# Mutating a nanobody against GTP diphosphokinase

The nanobody in this study covered a largely helical surface of GTP diphosphokinase, where hydrophobic side chains lay among charged and polar ones. All structures were modelled, and every verdict of stronger or weaker comes from computation, with no affinity measured.

Target sequence: MNQWDLFLSPYHQAIDELKVKLKGIRKQFINEGKSSPIEFVTGRVKPVPSIIEKANTRGIAFDKLSEEMYDIAGLRLMCQFVDDIDVVVNMLKARRDFEVVEERDYIKDTKESGYRSYHVIIKYPIETLSGQKFILAEIQIRTLAMNFWATIEHTLRYKYSGDYPPEIRTRLERAAEAAFLLDEEMSEIREEIQEAQKYYTEQRSEKR

Starting nanobody: EVQLVESGGGLVQAGGSLRLSCVASGINFSLFFMAWYRQPPGNERDWVATIMDDGTGYADSVKGRFTVSRDNAKNTLYLQMNSLEPEDTATYYCWDVADRIWGQGTLVTVSS

Predicted structure:
Amino acid sequence: MNQWDLFLSPYHQAIDELKVKLKGIRKQFINEGKSSPIEFVTGRVKPVPSIIEKANTRGIAFDKLSEEMYDIAGLRLMCQFVDDIDVVVNMLKARRDFEVVEERDYIKDTKESGYRSYHVIIKYPIETLSGQKFILAEIQIRTLAMNFWATIEHTLRYKYSGDYPPEIRTRLERAAEAAFLLDEEMSEIREEIQEAQKYYTEQRSEKR
Amino acid sequence: EVQLVESGGGLVQAGGSLRLSCVASGINFSLFFMAWYRQPPGNERDWVATIMDDGTGYADSVKGRFTVSRDNAKNTLYLQMNSLEPEDTATYYCWDVADRIWGQGTLVTVSS
């Protein structure tokens, strides 16, 4: 086992444990007769070449990786509706098995590229043979539409190191805005359906 | 459908205390995942506190001063607010997080 395997072992353990816990949320909501805000949970440990590249770019000393690089363990929680992101964030903040130490709202404060996501940095305790350790992990909370855009943009950027031509950047930004308008429309449709249901229930109660 | 009605708001001096209540009613109701938000005048709604079966969470601005609790027998969510500051002035909303249903709000005004 090389030094990277030993260094990353707690991060792999954290991802495996967190994926099981967070995937169980759908079952908990179903058991209460409620619709789940989470559609999918994914997670990964950042590949070593990506860790090295980011450390060099950000000026992070390799002996400071565990303290200064927050996304070595990364998870994604995908929601169907943009308004359900608050439900997920509330749940994460109320959990007793880890601490939320930072939030970054890139939905309200959209990045220049058009990137939208909600990021939460957690401090997660794991039990190892050498004792308890704390792992920093990043949880990205997105709609399916936000994830679609982000994943494709990442693929394009990876192949084309450096800055896009301005015309391509503008088109990518427009695509991100279209995805967000779709998210807003779908949440509004759900709210209107719920309000229509409430109206019909009130009318029937009054006639009784 | 679940209905939420908040009460207990009012005018209070800085340093004082208030206890907000949120009474839930309706069919297929459960308090297992509830939250308090507040909307200061002219601002967006801010998260205050969350309660689940498995725990509670608080915004940094209210930790140690506010306590969320519930009484399932009375279908009531509570927010105990101590050491109130003028910055706590807002309309306070309860949110049935699991059902995505908001109450109508109760106004809290903290005078200096």
């Amino acid at each position: 086992m090389n030094q990277w395997d030993l260094f990353l072992s707690p991060y792999h353990q954290a991802i495996d444990e967190l994926k099981v816990k967070l995937k169980g949320i759908r079952k908990q909501f179903i058991n209460e007769g409620k619709s789940s805000p989470i559609e999918f949970v994914t997670g990964r440990v950042k590949p070593v070449p990506s860790i090295i590249e980011k450390a060099n770019t950000r000026g992070i000393a390799f002996d400071k990786l565990s303290e200064e690089m927050y996304d070595i363990a990364g998870l994604r929680l995908m929601c169907q509706f943009v308004d359900d992101i608050d439900v997920v964030v509330n749940m994460l903040k109320a959990r007793r098995d880890f601490e939320v130490v930072e939030e970054r709202d890139y939905i309200k404060d959209t990045k220049e590229s058009g990137y939208r996501s909600y990021h939460v940095i957690i401090k997660y305790p794991i039990e190892t043979l050498s004792g308890q350790k704390f792992i920093l992990a990043e949880i990205q909370i997105r709609t399916l539409a936000m994830n679609f855009w982000a994943t494709i943009e990442h693929t394009l950027r990876y192949k084309y190191s450096g800055d896009y031509p301005p015309e391509i950047r503008t088109r990518l930004e427009r695509a991100a805005e279209a995805a967000f308008l779709l998210d807003e429309e779908m949440s509004e449709i759900r709210e209107e359906i719920q309000e229509a249901q409430k109206y019909y229930t009130e009318q029937r109660s009054e006639k009784r | 459908e679940v209905q939420l009605v908040e009460s207990g708001g009012g005018l209070v001096q800085a340093g004082g205390s208030l206890r907000l209540s949120c009474v839930a009613s309706g069919i297929n109701f459960s308090l297992f995942f509830m939250a308090w938000y507040r909307q200061p005048p002219g601002n967006e709604r801010d998260w205050v506190a969350t309660i689940m079966d498995d725990g509670t969470g608080y915004a940094d601005s209210v930790k140690g001063r506010f306590t969320v609790s519930r009484d399932n027998a009375k279908n009531t969510l509570y927010l105990q607010m101590n050491s109130l500051e003028p910055e706590d002035t807002a309309t306070y909303y309860c949110w049935d997080v699991a059902d995505r249903i908001w109450g109508q709000g109760t106004l809290v005004t903290v005078s200096s």

Residues are numbered sequentially along each chain, without an antibody scheme. Mutations always belong to the binder, and each variant was compared with the parent sequence, the best design up to that point.

## Glycine 55 to tyrosine, threonine 56 to methionine

This variant was expected to be a weaker binder and was dropped. The original CDR2 residues only grazed the target around Ala94. The larger pair gave no reliable pose, perhaps for lack of room.

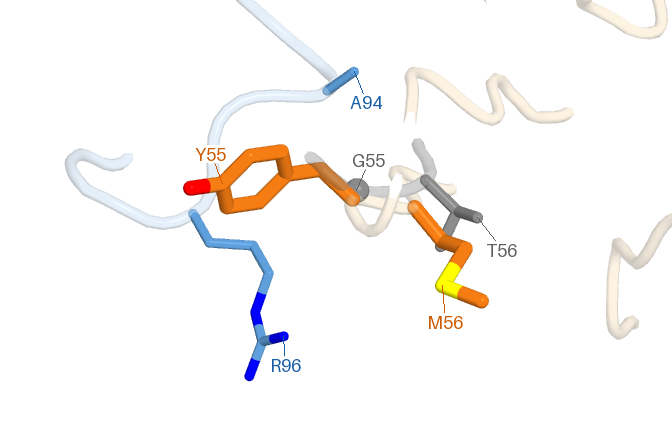
Tyrosine 55 and methionine 56 near the target's Ala94 and Arg96, with old side chains gray, new ones orange and target residues blue. Here and below, any dashes link polar atoms that lie close in one sampled model; the text follows the consensus of the predictions, so the two can differ.

## Phenylalanine 32 to tyrosine, alanine 35 to tyrosine, glycine 55 to tyrosine

A far weaker binder was predicted. The binder's Phe32, in CDR1, had rested against the target's Phe29, Glu32 and Lys34, while Ala35 just reached the target's Asn90. The variant could not be placed confidently, and no single tyrosine could be blamed.

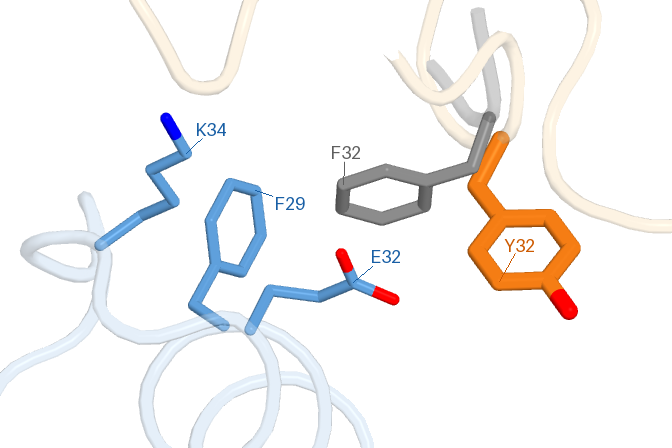
Phenylalanine 32 to tyrosine, beside the target's Phe29, Glu32 and Lys34.

## Asparagine 28 to serine, phenylalanine 32 to glutamate, arginine 100 to serine

These mutations were expected to make a much weaker binder. The binder's Asn28 had formed a backbone hydrogen bond with the target's Lys34, and Arg100, in CDR3, a salt bridge with the target's Asp84. No dependable pose emerged. Replacing an aromatic ring with an acid beside the target's Glu32 may have contributed.

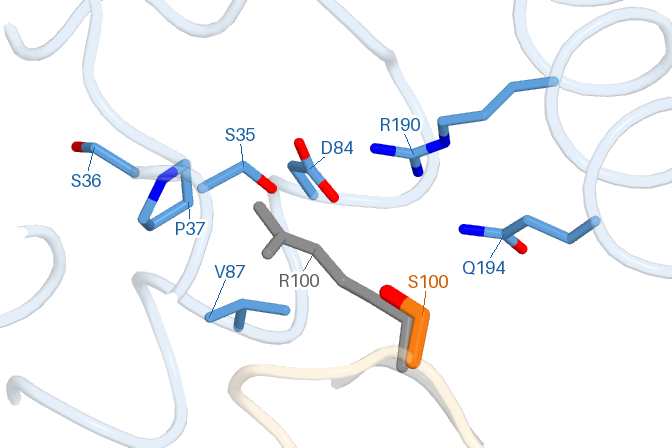
Arginine 100 to serine, overlaid on the parent's pose near the target's Ser35, Asp84 and Arg190.

## Phenylalanine 29 to serine, threonine 56 to alanine

The resulting nanobody was expected to be a stronger binder and became the parent sequence. Binder position 29 had no stable target contact before or after. Ala56 gained a backbone-to-backbone hydrogen bond with the target's Ala94, possibly because a smaller side chain allowed a closer approach. Elsewhere, the binder's Glu1 gained a salt bridge to the target's Lys198, and Ser30 lost its hydrogen bond to the target's Glu32. Neither mutation was tested alone.

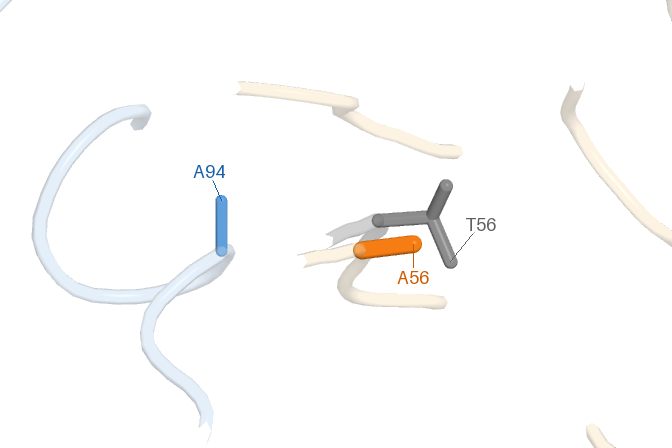
Threonine 56 to alanine, next to the target's Ala94.

## Serine 30 to tyrosine, aspartate 53 to threonine, alanine 56 to tyrosine

Here the prediction was a far weaker binder. The binder's Ser30 and Asp53 had made only glancing contacts, whereas Ala56 lay against the target's backbone. A ring there might have been too bulky, though the pose was too uncertain to tell.

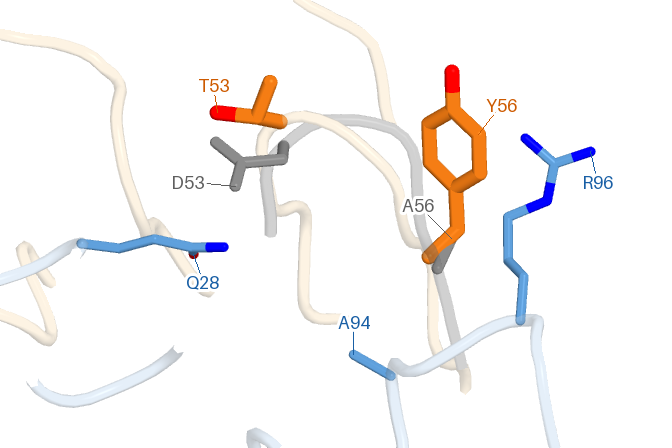
Tyrosine 56 and threonine 53 with the target's Gln28, Ala94 and Arg96.

## Glycine 55 to tyrosine

On its own, this mutation was expected to yield a much weaker binder. Glycine had skimmed the target's Ala94 and Arg96, and tyrosine left no credible pose. A large ring probably suited neither the available space nor the loop's shape.

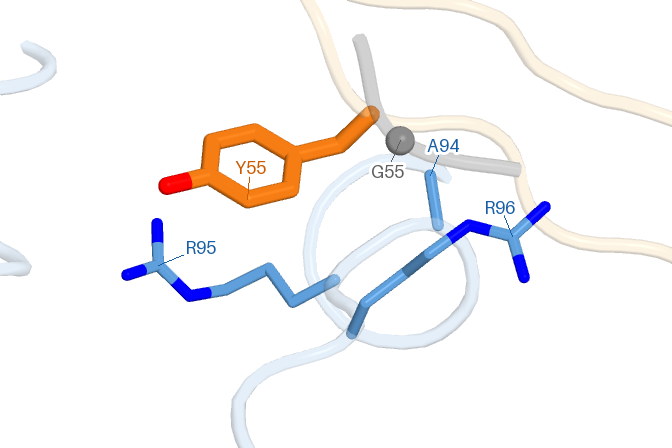
Glycine 55 to tyrosine, by the target's Ala94, Arg95 and Arg96.

## Methionine 52 to valine, aspartate 54 to valine

The variant was expected to bind about as well as the parent sequence, which was kept. The shorter Val52 gave up most of methionine's packing against the target's Met91, while Val54 made a backbone hydrogen bond to the target's Arg96. Gains and losses may have cancelled.

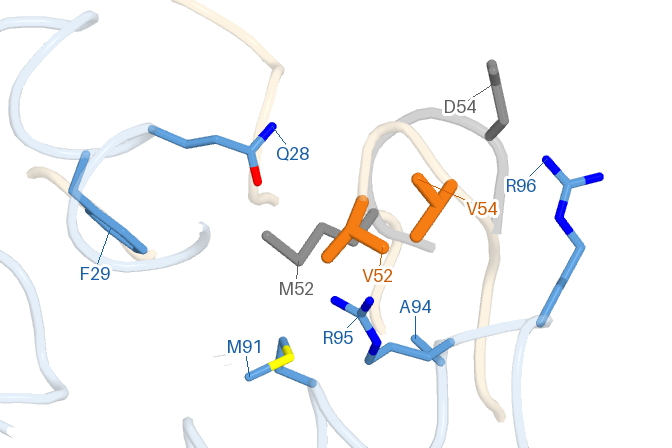
Valines 52 and 54 near the target's Met91, Ala94 and Arg96.

## Threonine 50 to histidine, alanine 56 to serine

This pair pointed to a far weaker predicted binder, with no settled pose. The binder's Thr50 had hydrogen-bonded to the target's Asn90 and nestled against its Ala94. Histidine may have been too large for that spot, although Ser56 could also have been responsible.

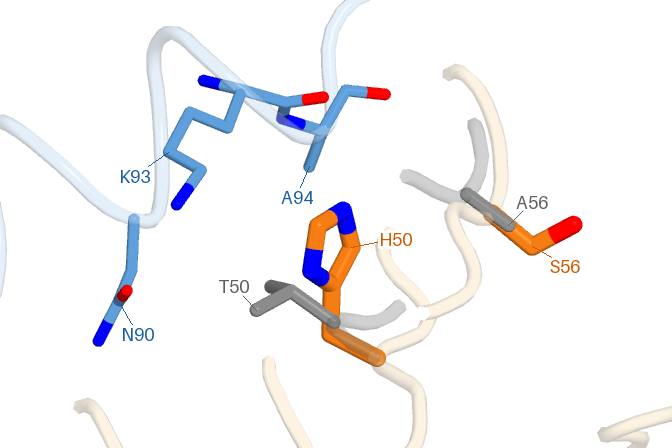
Histidine 50 and serine 56 facing the target's Asn90, Lys93 and Ala94.

## Arginine 100 to glutamine

A stronger binder was expected, and the mutation was carried forward. Arginine had paired with the target's Asp84 but also sat near the target's positively charged Arg190. Neutral glutamine hydrogen-bonded to Asp84 and packed against the target's Asp83 and Val87. It likely relieved repulsion while keeping a polar link. The gain came despite the loss of the binder's Glu1 salt bridge.

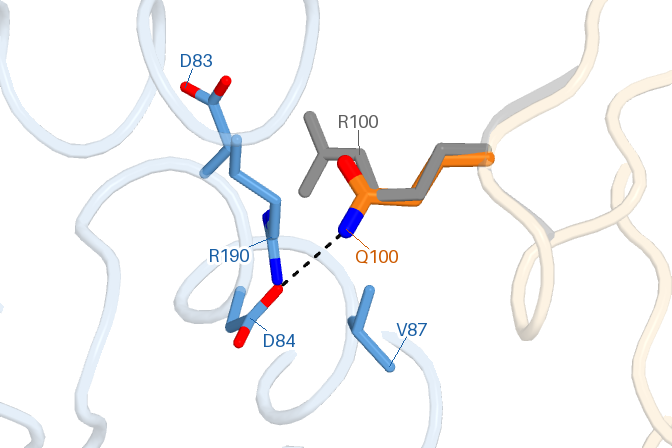
Arginine 100 to glutamine, among the target's Asp83, Asp84, Val87 and Arg190.

## Aspartate 54 to glutamate, glycine 57 to leucine

Together these were expected to give a much weaker binder. Both CDR2 residues had touched the target only lightly, and the variant had no trustworthy pose. Those contacts did not explain the drop.

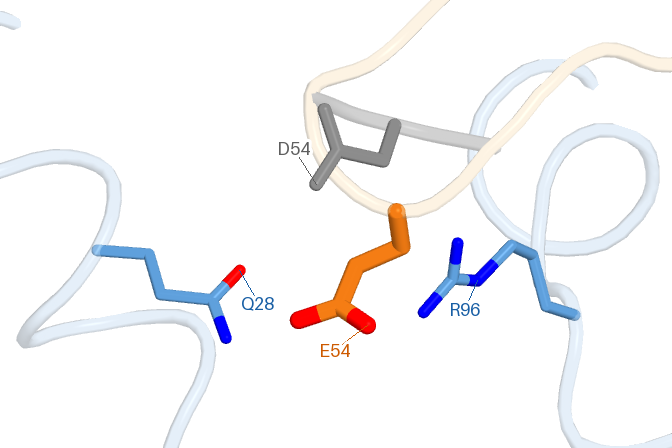
Aspartate 54 to glutamate, overlaid on the parent's pose with the target's Gln28 and Arg96.

## Asparagine 28 to threonine, glycine 55 to serine, glutamine 100 to histidine

This combination was expected to be a stronger binder and replaced the parent sequence. Thr28 made no lasting contact. Ser55 packed against the target's Arg96, suggesting that a small side chain fitted where tyrosine had not. His100 kept the hydrogen bond to the target's Asp84 and the packing on its Asp83.

The binder's Glu1 salt bridge and Ser30 hydrogen bond returned, and Asp54 formed a backbone hydrogen bond with the target's Arg96, while Ala56 lost its own. Credit could not be assigned to any one mutation.

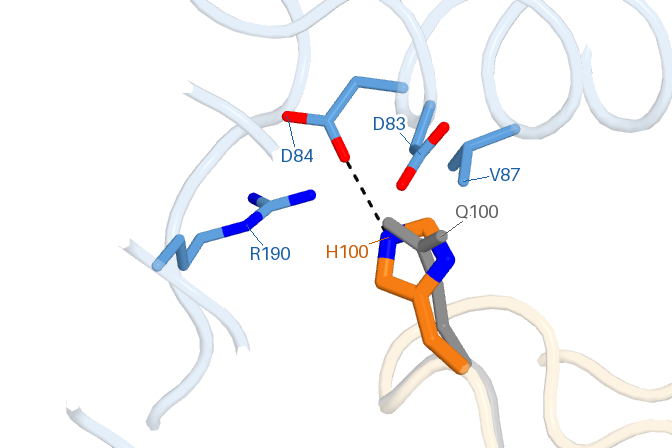
Glutamine 100 to histidine, with the target's Asp83, Asp84, Val87 and Arg190.

## Serine 55 to tyrosine, glycine 57 to glutamine, aspartate 99 to tyrosine

The outcome was a weaker predicted binder, and the nanobody adopted a different pose. Tyr55 left the target's Arg96 for its Trp4, Ile52 and Phe62, and Gln57 hydrogen-bonded to the target's Asn56. Tyr99 lost the salt bridge that aspartate had made with the target's Lys34. The new contacts apparently did not make up for the old.

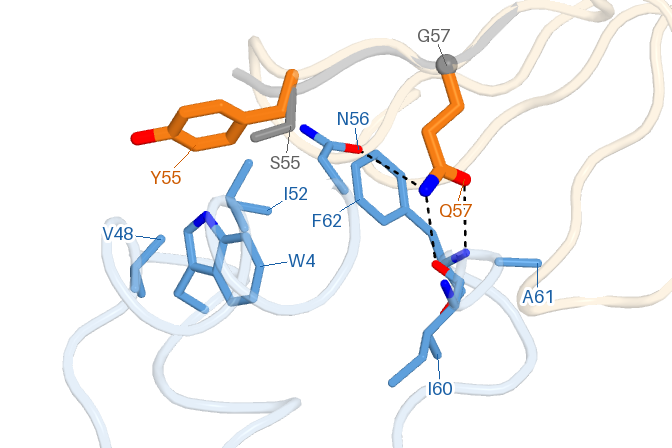
Tyrosine 55 and glutamine 57 near the target's Trp4, Ile52, Asn56 and Phe62, with the old binder overlaid on the new pose.

## Phenylalanine 33 to tyrosine, methionine 52 to phenylalanine, valine 97 to histidine

These changes were expected to leave a far weaker binder, without a convincing pose. The binder's Phe33 had lain against the target's Phe29, Val87, Asn90 and Met91, with Met52 also on Met91 and Val97 on Val87. Added bulk and polarity plausibly disrupted this hydrophobic cluster.

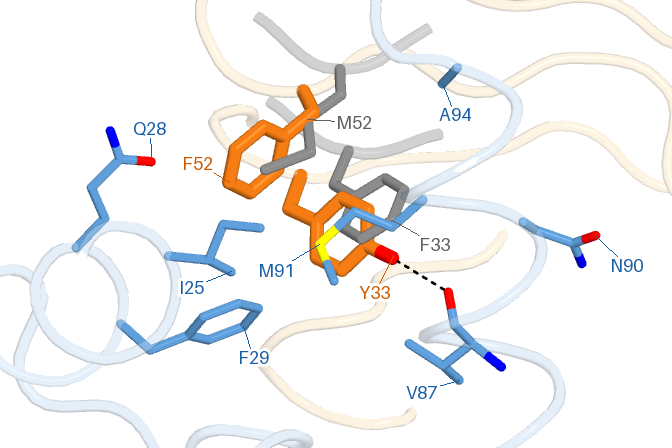
Tyrosine 33 and phenylalanine 52 by the target's Phe29, Val87, Asn90 and Met91.

## Aspartate 54 to asparagine, serine 55 to asparagine, valine 97 to threonine

Modelling indicated a much weaker binder and gave no clear pose. The binder's Asp54 and Ser55 had both engaged the target's Arg96. Threonine resembles valine in shape, but its hydroxyl may have suited the target's nonpolar Val87 poorly.

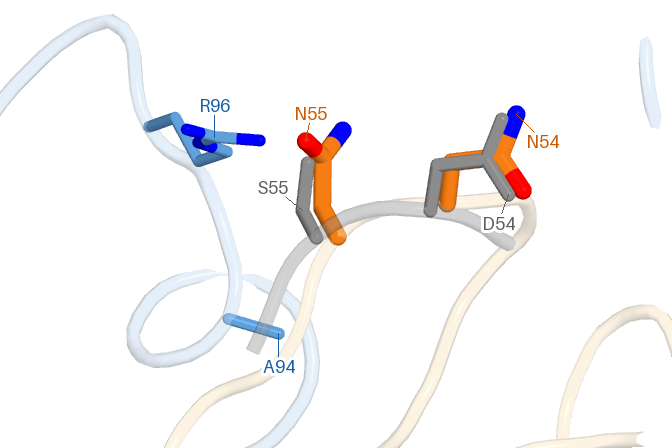
Asparagines 54 and 55 beside the target's Ala94 and Arg96.

## Threonine 50 to arginine, tryptophan 95 to glutamate

This variant was expected to be a far weaker binder. Arg50 lost threonine's hydrogen bond to the target's Asn90 and brought positive charge near the target's Lys93. Glu95 lost tryptophan's packing against the target's Asp86, an acid likely to repel it. The binder's Tyr37 also lost its bond to Asn90, and Glu44 its salt bridge to the target's Lys108.

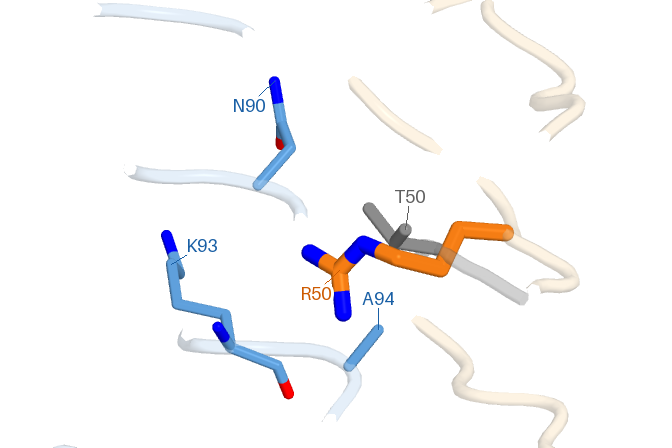
Threonine 50 to arginine, near the target's Asn90, Lys93 and Ala94.

## The resulting design

The best design carried asparagine 28 to threonine, phenylalanine 29 to serine, glycine 55 to serine, threonine 56 to alanine and arginine 100 to histidine. It was expected to be a far stronger binder than the starting nanobody, although its modelled interface was only moderately confident.

Final nanobody: EVQLVESGGGLVQAGGSLRLSCVASGITSSLFFMAWYRQPPGNERDWVATIMDDSAGYADSVKGRFTVSRDNAKNTLYLQMNSLEPEDTATYYCWDVADHIWGQGTLVTVSS

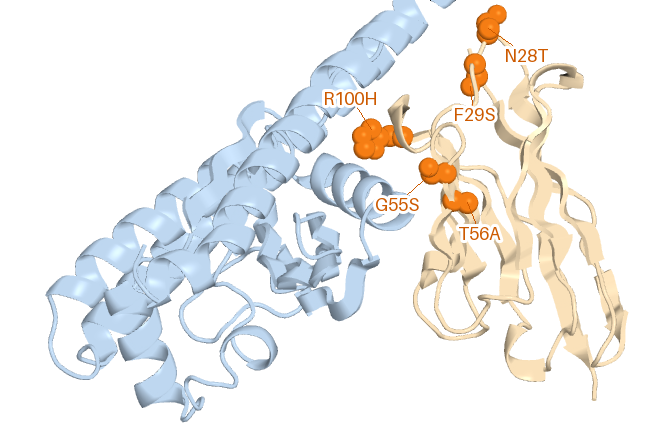
The final complex, with the target pale blue, the binder pale orange and mutated side chains as orange spheres.

## What the predictions favored

The predictions favored hydrophobic binder residues (Phe32, Phe33, Met52 and Val97) over the target's Phe29, Val87 and Met91, with Trp95 against its Asp86. The binder's Tyr37, Trp47 and Thr50 supplied hydrogen bonds to the target's Asn90. Around them, the binder's acidic Glu1, Glu44 and Asp99 paired with the target's Lys198, Lys108 and Lys34, respectively.

The best designs had small side chains at binder positions 55 and 56, and glutamine or histidine at 100, able to hydrogen-bond to the target's Asp84 without a fixed positive charge near its Arg190. Tyrosine at 55 was the clearest choice to avoid. Judging only from combined mutations, the predictions also disfavored bulk at 50, 56 and 57, added polarity in the hydrophobic cluster, and charges facing their like.